# Side-chain substitutions in a minibinder against Streptococcus Cas2

The starting design was an 88-residue minibinder containing β-strands and a helix, and it could not be placed on its target with any confidence. That target was the CRISPR-associated endoribonuclease Cas2 from Streptococcus. All structures, and all judgements of whether binding rose, fell or held steady, were computed rather than measured.

Target sequence: MVFFNLDDDEKEFARKKTKFCLVIYDIVSNKRRLKLAKLLEGYGVRVQRSCFELALEKLDFDCLVRELRTFYQAEEGDNIIIYLGHKEERIVFNPYASAELLEDILFF

Starting binder sequence: DVLATVEEIMNFDGREYVVRGHLYKAKPDRMVYAVRFDGEQYWFVVEKSGDRARVELAQEAELSEKQRRQLMEAARYVYRVFERRLNQ

Computed backbone of the complex, before any changes:
């Protein structure tokens, strides 16, 4: 990553390694599921019905985890999983060049 | 440490985007902040001289002309929000 017009401390902060992760979920309540999707749109991109890809610095990742902890309700039968990994290690069939098709699919 | 955050829903070409801003540094003549737009984070610097301010993308980015225009609009909006907060 090449930066322009930043001081050394600013570059060091900006270079902090991102965590690439997937958030997948199964939220029983339709209303709460939509609310979770809106929350996750502030962090990353929906790539499947109940799956978001995120690339976050430590601060945003810690914030996400706290928000998910607050959102989670075991008595509702919720399930939320975060998988950590590397974006370059993905194997993709049907790349995001067809993102317009995904926009026509209803997400629950 | 991040000094302030902003989150806003912005509409570009009939599509809603959640835009997040993170203010890292604020001085009378310089602001450094990050903008999260369309799943990616981009660093910005603003240099101020008199009543002029120039918002610049502070990194290499592989963006289409359309994506760059949308990102710059989001970055300018985020700058205005932070500027208002700092001048209150």
């Amino acid at each position: 990553m090449v930066f322009f017009n930043l001081d050394d401390d600013e570059k060091e902060f900006a270079r902090k390694k991102t965590k690439f992760c997937l958030v997948i979920y199964d939220i029983v309540s339709n209303k709460r599921r939509l609310k979770l999707a809106k929350l996750l749109e502030g962090y990353g991109v929906r790539v499947q019905r109940s799956c978001f890809e995120l690339a976050l610095e430590k601060l945003d990742f810690d914030c996400l985890v706290r928000e998910l902890r607050t959102f989670y309700q075991a008595e509702e039968g919720d399930n939320i999983i975060i998988y950590l990994g590397h974006k370059e290690e993905r194997i993709v069939f049907n790349p995001y060049a067809s993102a317009e098709l995904l926009e026509d699919i209803l997400f629950f | 440490d991040v000094l302030a955050t902003v989150e806003e829903i912005m509409n570009f070409d009939g599509r809603e985007y959640v835009v997040r801003g993170h203010l890292y540094k604020a001085k009378p003549d310089r602001m450094v902040y990050a903008v999260r737009f369309d799943g990616e984070q981009y660093w910005f610097v603003v240099e101020k001289s008199g009543d002029r301010a120039r918002v610049e993308l502070a990194q290499e980015a592989e963006l289409s002309e359309k994506q760059r225009r949308q990102l710059m609009e989001a970055a300018r909006y985020v700058y205005r929000v932070f500027e208002r907060r700092l001048n209150q």

Each candidate was made from, and compared with, the best design up to that point, termed the reference. Substitutions always refer to the binder.

## 1. Y24I+K25H

Were Y24I+K25H adopted, the target was predicted to be held about equally tightly. Both positions lay in the second strand, which gave up an aromatic ring and a positive charge. Neither design had a reliable pose from which to read contacts, and the starting design remained the reference.

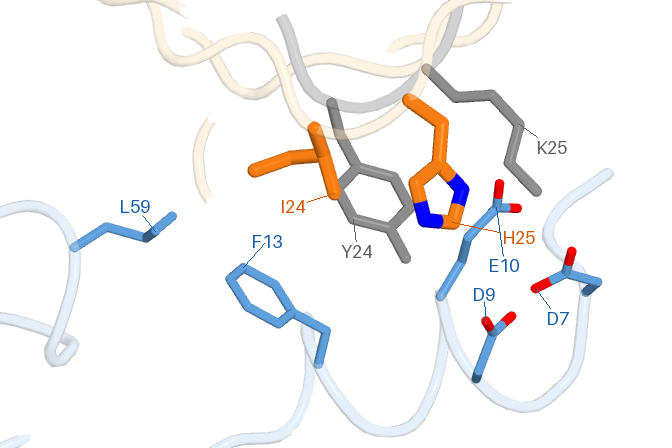
Y24I+K25H with target Asp7, Asp9, Glu10, Phe13 and Leu59, showing old side chains in gray, new ones in orange and target residues in blue. These views use one predicted model apiece and draw its polar contacts as dashes; the text follows the consensus of the predictions, so the two can differ.

## 2. R15D+Y24E+K25R+A58Q

Relative to the reference, R15D+Y24E+K25R+A58Q made the design a poorer predicted binder. The second strand became more acidic, and a loop alanine became a larger, polar glutamine. With placement still uncertain, no contact could explain the decline, and the set was discarded.

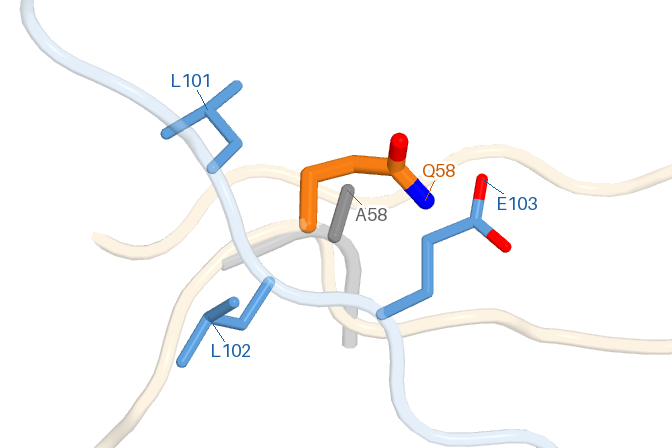
A58Q with target Leu101, Leu102 and Glu103, the old binder superposed on the new pose.

## 3. E7Q

The E7Q variant looked, by prediction, like a better binder than the reference. A credible pose emerged, in which Gln7 of the binder's first strand grazed target Lys38, Leu39 and Gly42. Such light contact hardly explained the gain, although removing a negative charge may have suited a target with many acidic residues. E7Q was carried forward.

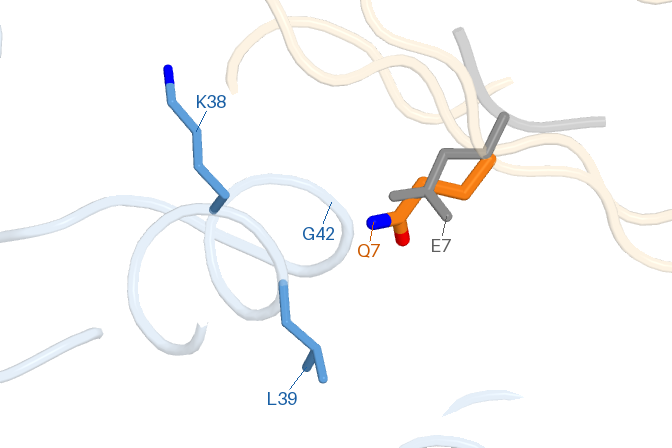
E7Q with target Lys38, Leu39 and Gly42.

## 4. D1S+R15K

With D1S+R15K, the modelled hold on the target was essentially unchanged. At the binder's N-terminus, Ser1 brushed target Phe13, where Asp1 had lacked a steady partner. In the second strand, lysine kept the charge of Arg15 but lost its faint contact with target Glu100. These marginal contacts seemed to matter little, and the reference stood.

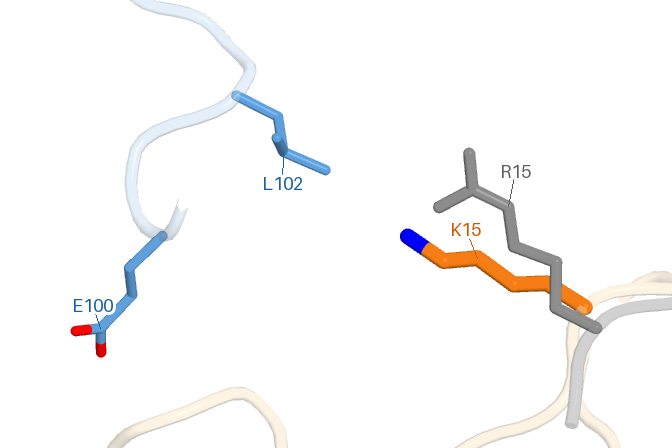
R15K with target Glu100 and Leu102.

## 5. R20L+R30Y

In the R20L+R30Y variant, predicted recognition of the target was far poorer. In the reference, Arg20 of the second strand packed against target Gly42 and Tyr43, hydrogen-bonded to that tyrosine and formed a salt bridge with target Glu67. Arg30 of the third strand bonded to the backbone of target Asn5 and paired with target Glu10.

Neither replacement could supply a positive charge, and the candidate, which lacked a defined pose, was dropped. This comparison alone could not apportion the loss between the arginines.

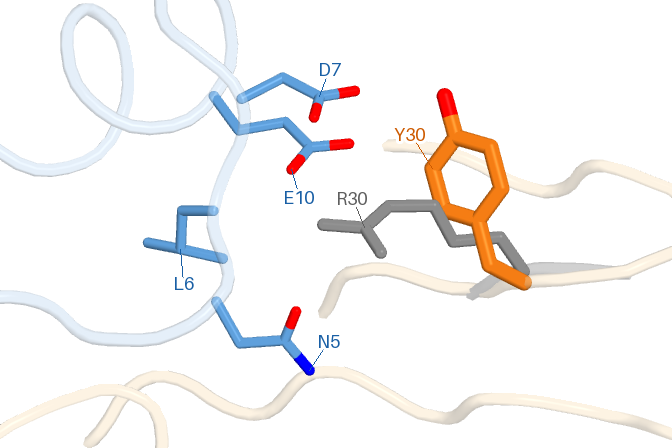
R30Y with target Asn5, Leu6, Asp7 and Glu10, the variant superposed on the earlier design's pose.

## 6. G39A+V45L+E47N+E60R

Relative to the reference, G39A+V45L+E47N+E60R weakened the computed association. Binder Gly39, in a loop, had lightly touched target Gly44 and Val45. In the binder's fourth strand, Val45 had packed against target Asn5 and Glu47 had hydrogen-bonded to it. Binder loop residue Glu60 had lain against target Val2 and Phe4, sharing a backbone hydrogen bond with the former. The candidate could not be placed reliably, leaving the cause unresolved, and it was not kept.

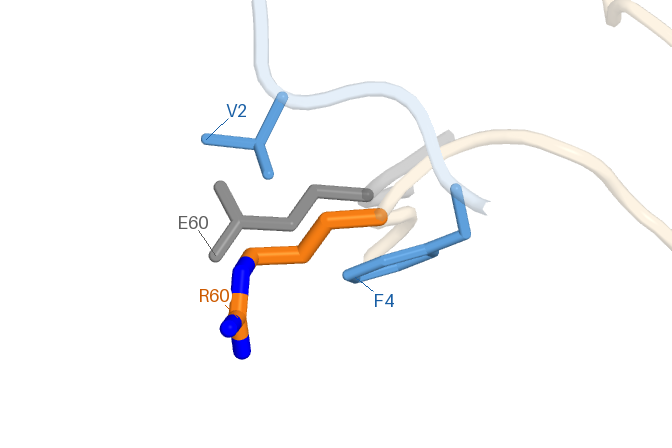
E60R with target Val2 and Phe4.

## 7. R36W

Were R36W adopted, the target was expected to be held more weakly. Arg36, in the binder's third strand, had hydrogen-bonded to the backbone of target Tyr43 and Ala55, packed against that tyrosine and formed a salt bridge with target Asp60. Tryptophan offered bulk without the charge or the spread of hydrogen-bond donors, which probably explained why the pose became uncertain. Arg36 was retained.

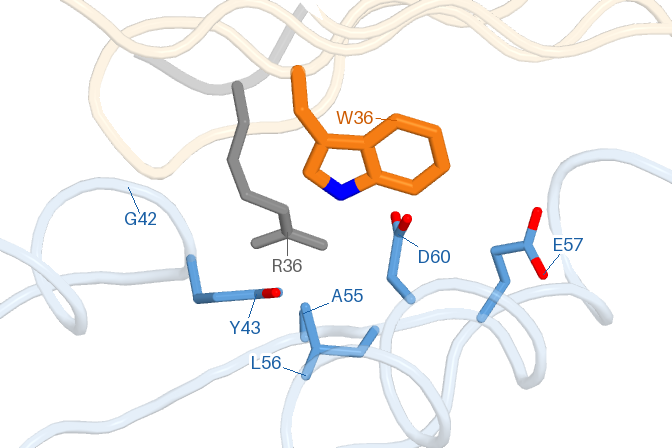
R36W with target Gly42, Tyr43, Ala55, Leu56, Glu57 and Asp60.

## 8. R20L+Q41R

Relative to the reference, R20L+Q41R yielded a roughly equivalent predicted binder. Binder Leu20 still packed against target Tyr43 but lacked the arginine's polar bonds. In the fourth strand, Gln41 had only skimmed target Asp60, whereas Arg41 packed and formed a salt bridge with target Glu57. Binder Val45 also gained packing on target Leu6, while binder Val18 lost it on target Glu41.

The new salt bridge may have offset the lost one; alternatively, R30Y may have caused most of the damage in candidate 5. The reference was unchanged.

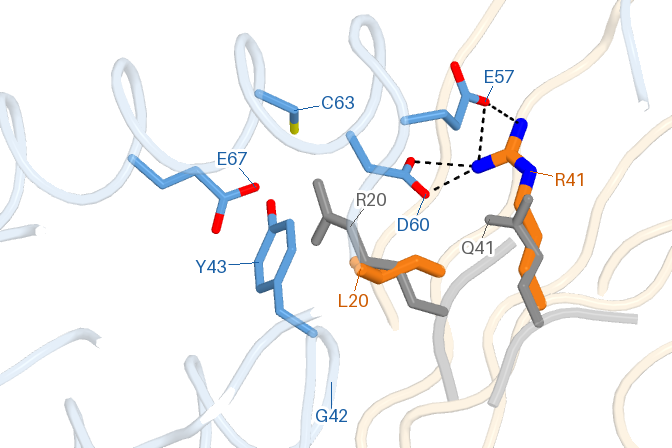
R20L+Q41R with target Gly42, Tyr43, Glu57, Asp60, Cys63 and Glu67.

## 9. R20W+K25V

The R20W+K25V variant looked like a worse binder than the reference in the predictions. Besides altering Arg20, it removed the second-strand Lys25, which had formed salt bridges with target Asp9 and Glu10 and packed against the latter. Hydrophobic residues plausibly served these acidic patches poorly, though neither substitution was isolated. No dependable pose remained, and the pair was rejected.

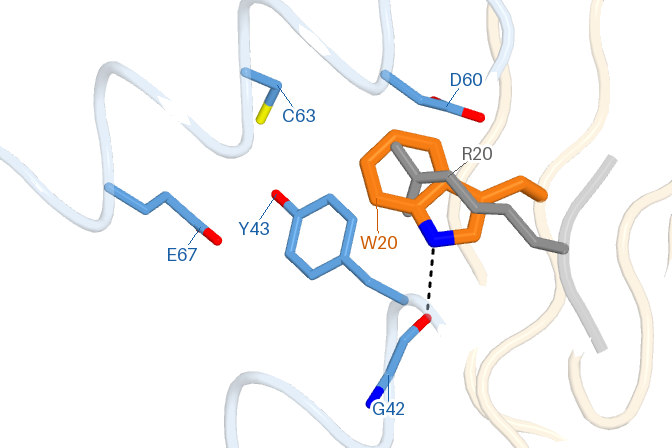
R20W with target Gly42, Tyr43, Asp60, Cys63 and Glu67.

## 10. D38R+E47Y

With D38R+E47Y, the predicted hold on the target tightened. Binder loop residue Asp38 had scarcely reached target Val45, whereas Arg38 formed a salt bridge with target Glu103. At binder position 47, tyrosine reduced the hydrogen bond with target Asn5 to a glancing contact.

Elsewhere, binder Arg15 packed against target Phe107, and binder Arg30 and Lys66 paired with target Asp7 and Glu100, respectively, although binder Arg36 lost its bond to the backbone of target Tyr43. Charge reversal beside the target's acidic C-terminal region was a plausible but unisolated cause. Both substitutions entered the reference.

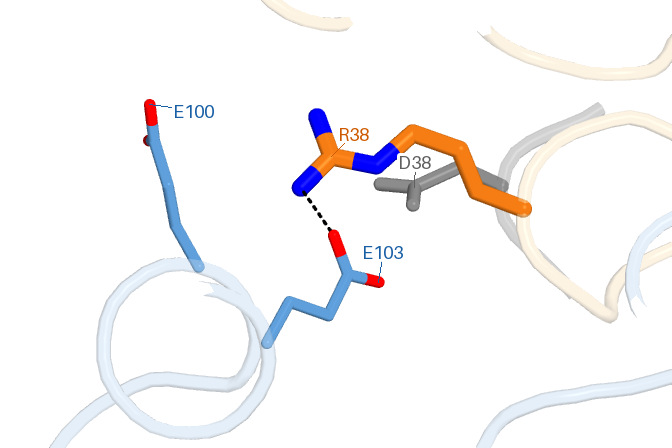
D38R with target Glu100 and Glu103.

## 11. V2L+R20N

In the V2L+R20N variant, computed recognition of the target was poorer. In the binder's N-terminal loop, Leu2 kept the valine's packing on target Phe13 but not on target Leu59. Binder Asn20 packed on target Gly42 and bonded to its backbone, but lost the arginine's packing on target Tyr43 and its salt bridge, by then with target Asp60.

Since leucine had preserved the tyrosine contact in candidate 8, that packing may have mattered. A new salt bridge between binder Arg38 and target Glu100 did not rescue the candidate, which was set aside.

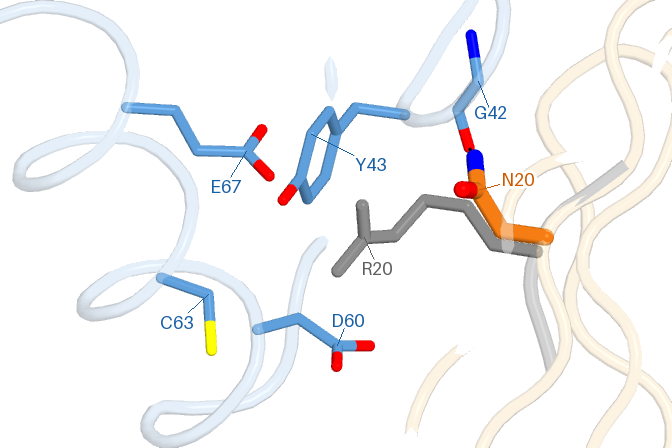
R20N with target Gly42, Tyr43, Asp60, Cys63 and Glu67.

## 12. V2L+R30K+G39H+W43I

Relative to the reference, V2L+R30K+G39H+W43I greatly weakened the predicted association. Trp43, in the binder's fourth strand, had covered target Phe3, Phe13 and Ala14; the smaller isoleucine met target Leu6 and Ala14 but neither aromatic ring. Binder Lys30 kept the arginine's salt bridges without its backbone bond to target Asn5. Binder His39 pressed against target Gly44, Val45 and Glu103, while binder Leu2 preserved the valine's contacts.

Binder Tyr24, Ala34 and Arg38 gained contacts, but binder Val18, Arg20 and Arg36 lost packing on target Lys38, Gly42 and Tyr43, respectively. Lost aromatic packing, the missing hydrogen bond and crowding at position 39 could all have contributed. None of the substitutions was kept.

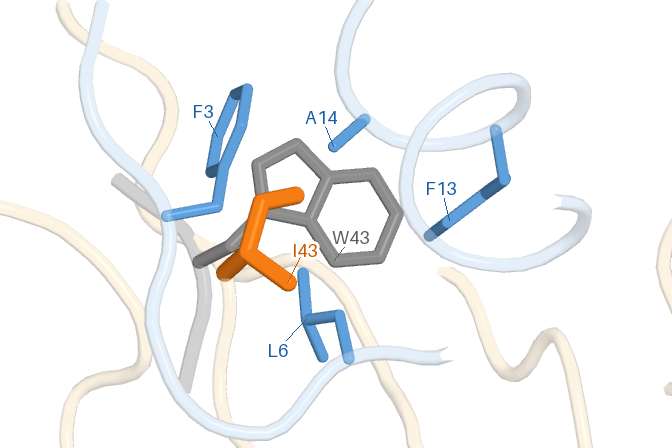
W43I with target Phe3, Leu6, Phe13 and Ala14.

## 13. R76E

Were R76E adopted, the target was predicted to be held about as tightly as before. Neither residue at this helix position contacted the target steadily, which probably made the charge reversal tolerable. Binder Arg20 lost packing on target Gly42, and binder Lys25 a salt bridge with target Asp7, without evident cost. The reference stood.

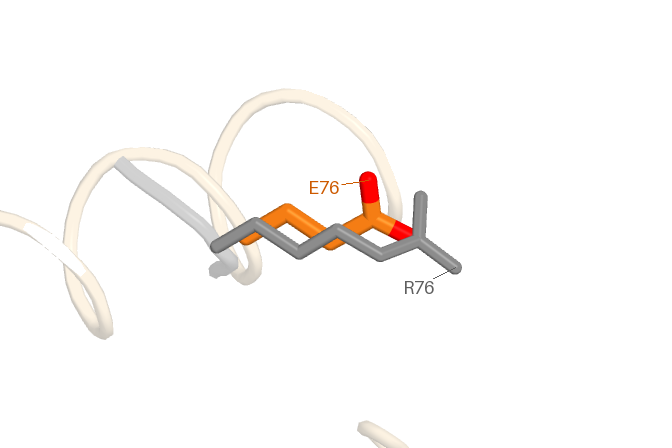
R76E, with no target residue near enough to be drawn.

## 14. A4L+Y17F+A34F+Y77E

Relative to the reference, A4L+Y17F+A34F+Y77E made the design a better predicted binder. In the third strand, Ala34 had made no steady contact, whereas Phe34 reached target Phe13. Binder positions 4 and 17, in strands, and 77, in the helix, had no lasting target contact before or after.

Binder His22 and Trp43 gained packing on target Leu59 and Leu6, respectively, while binder Val2 left target Phe13 and binder Lys66 lost its salt bridge. Added aromatic packing was the most direct explanation, although A34F was not tested alone. The whole set was carried forward.

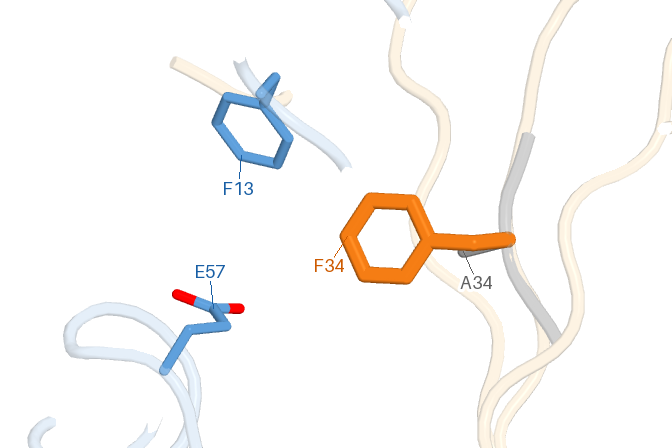
A34F with target Phe13 and Glu57.

## 15. F12L+Q67E

The F12L+Q67E variant looked, as modelled, like a better binder than the reference. It placed a smaller hydrophobic residue in the first strand and a negative charge in the helix. Neither position engaged the target steadily in either design, so the contacts did not explain the gain. Both substitutions were retained.

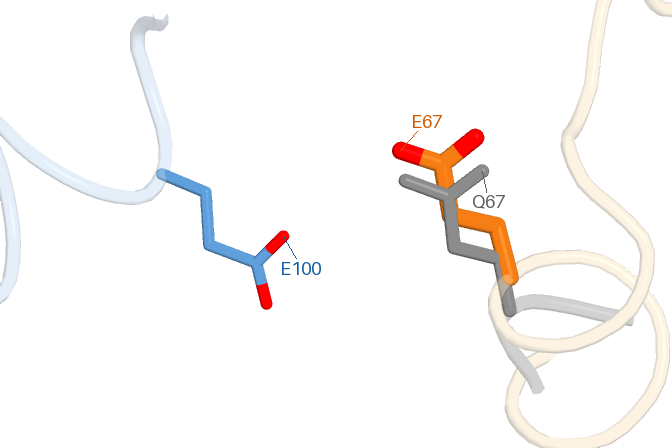
Q67E with target Glu100.

## 16. G39V+W43F

With G39V+W43F, the predicted hold on the target loosened sharply. Binder Phe43 kept contact with target Phe13 and Ala14 but lacked the tryptophan's reach to target Phe3 and Leu6. Binder Val39 packed against target Val45 and Ala55, where glycine had only skirted the surface. Binder Arg15 gained a salt bridge with target Glu100, and binder Lys25 lost its pairing with target Asp7.

As in candidate 12, a smaller residue at 43 accompanied a larger one at 39, so lost packing could not be distinguished from crowding or strain in the loop. The pair was rejected.

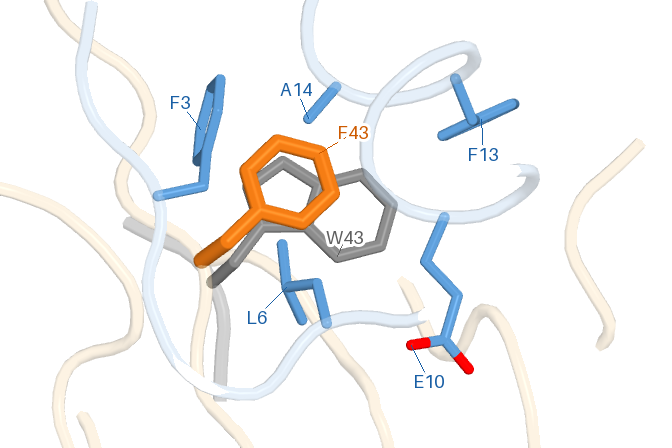
W43F with target Phe3, Leu6, Glu10, Phe13 and Ala14.

## The final design and the preferences of the target

Candidate 15 was the best design overall, carrying E7Q+D38R+E47Y+A4L+Y17F+A34F+Y77E+F12L+Q67E. It had a confidently modelled interface and was predicted to bind far better than the starting design.

Final binder sequence: DVLLTVQEIMNLDGREFVVRGHLYKAKPDRMVYFVRFRGEQYWFVVYKSGDRARVELAQEAELSEKERRQLMEAAREVYRVFERRLNQ

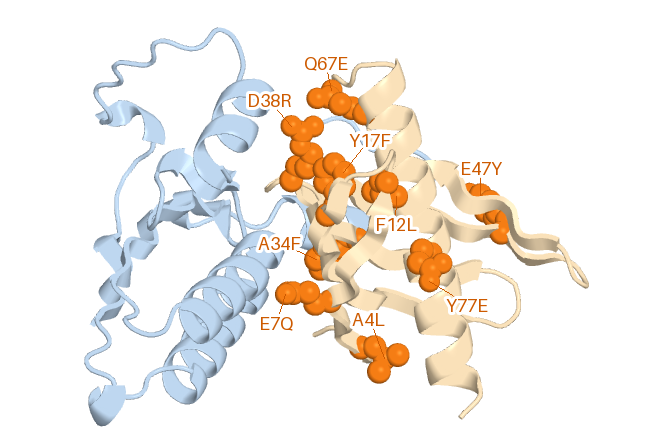
The final complex, with the target in pale blue, the binder in pale orange and side chains that differ from the start as orange spheres.

The predictions favored basic side chains facing the target's acidic patches. Binder Lys25 and Arg30 engaged the patch formed by target Asp7, Asp9 and Glu10, and binder Arg20 and Arg36 that formed by target Glu57, Asp60 and Glu67. Binder Arg38 and Arg15 paired with target Glu103 and Asp104, respectively. Arginine appeared especially suitable at positions 30 and 36, where it also bonded to the target backbone, though only position 36 was tested alone.

They also favored aromatic residues around target Phe13, namely binder Tyr24, Phe34 and Trp43, with the tryptophan extending to target Phe3, Leu6 and Ala14. Binder Ala58 and Glu60 secured the target's N-terminal segment through backbone hydrogen bonds, and neutral glutamine was preferred to glutamate at binder position 7.

The changes to avoid, on these predictions, were replacing Arg36 with tryptophan, stripping several basic residues from the interface together, and shrinking Trp43 while enlarging Gly39. Loss of Arg20 was tolerated only in the candidate where leucine kept the packing on target Tyr43 and a salt bridge formed elsewhere.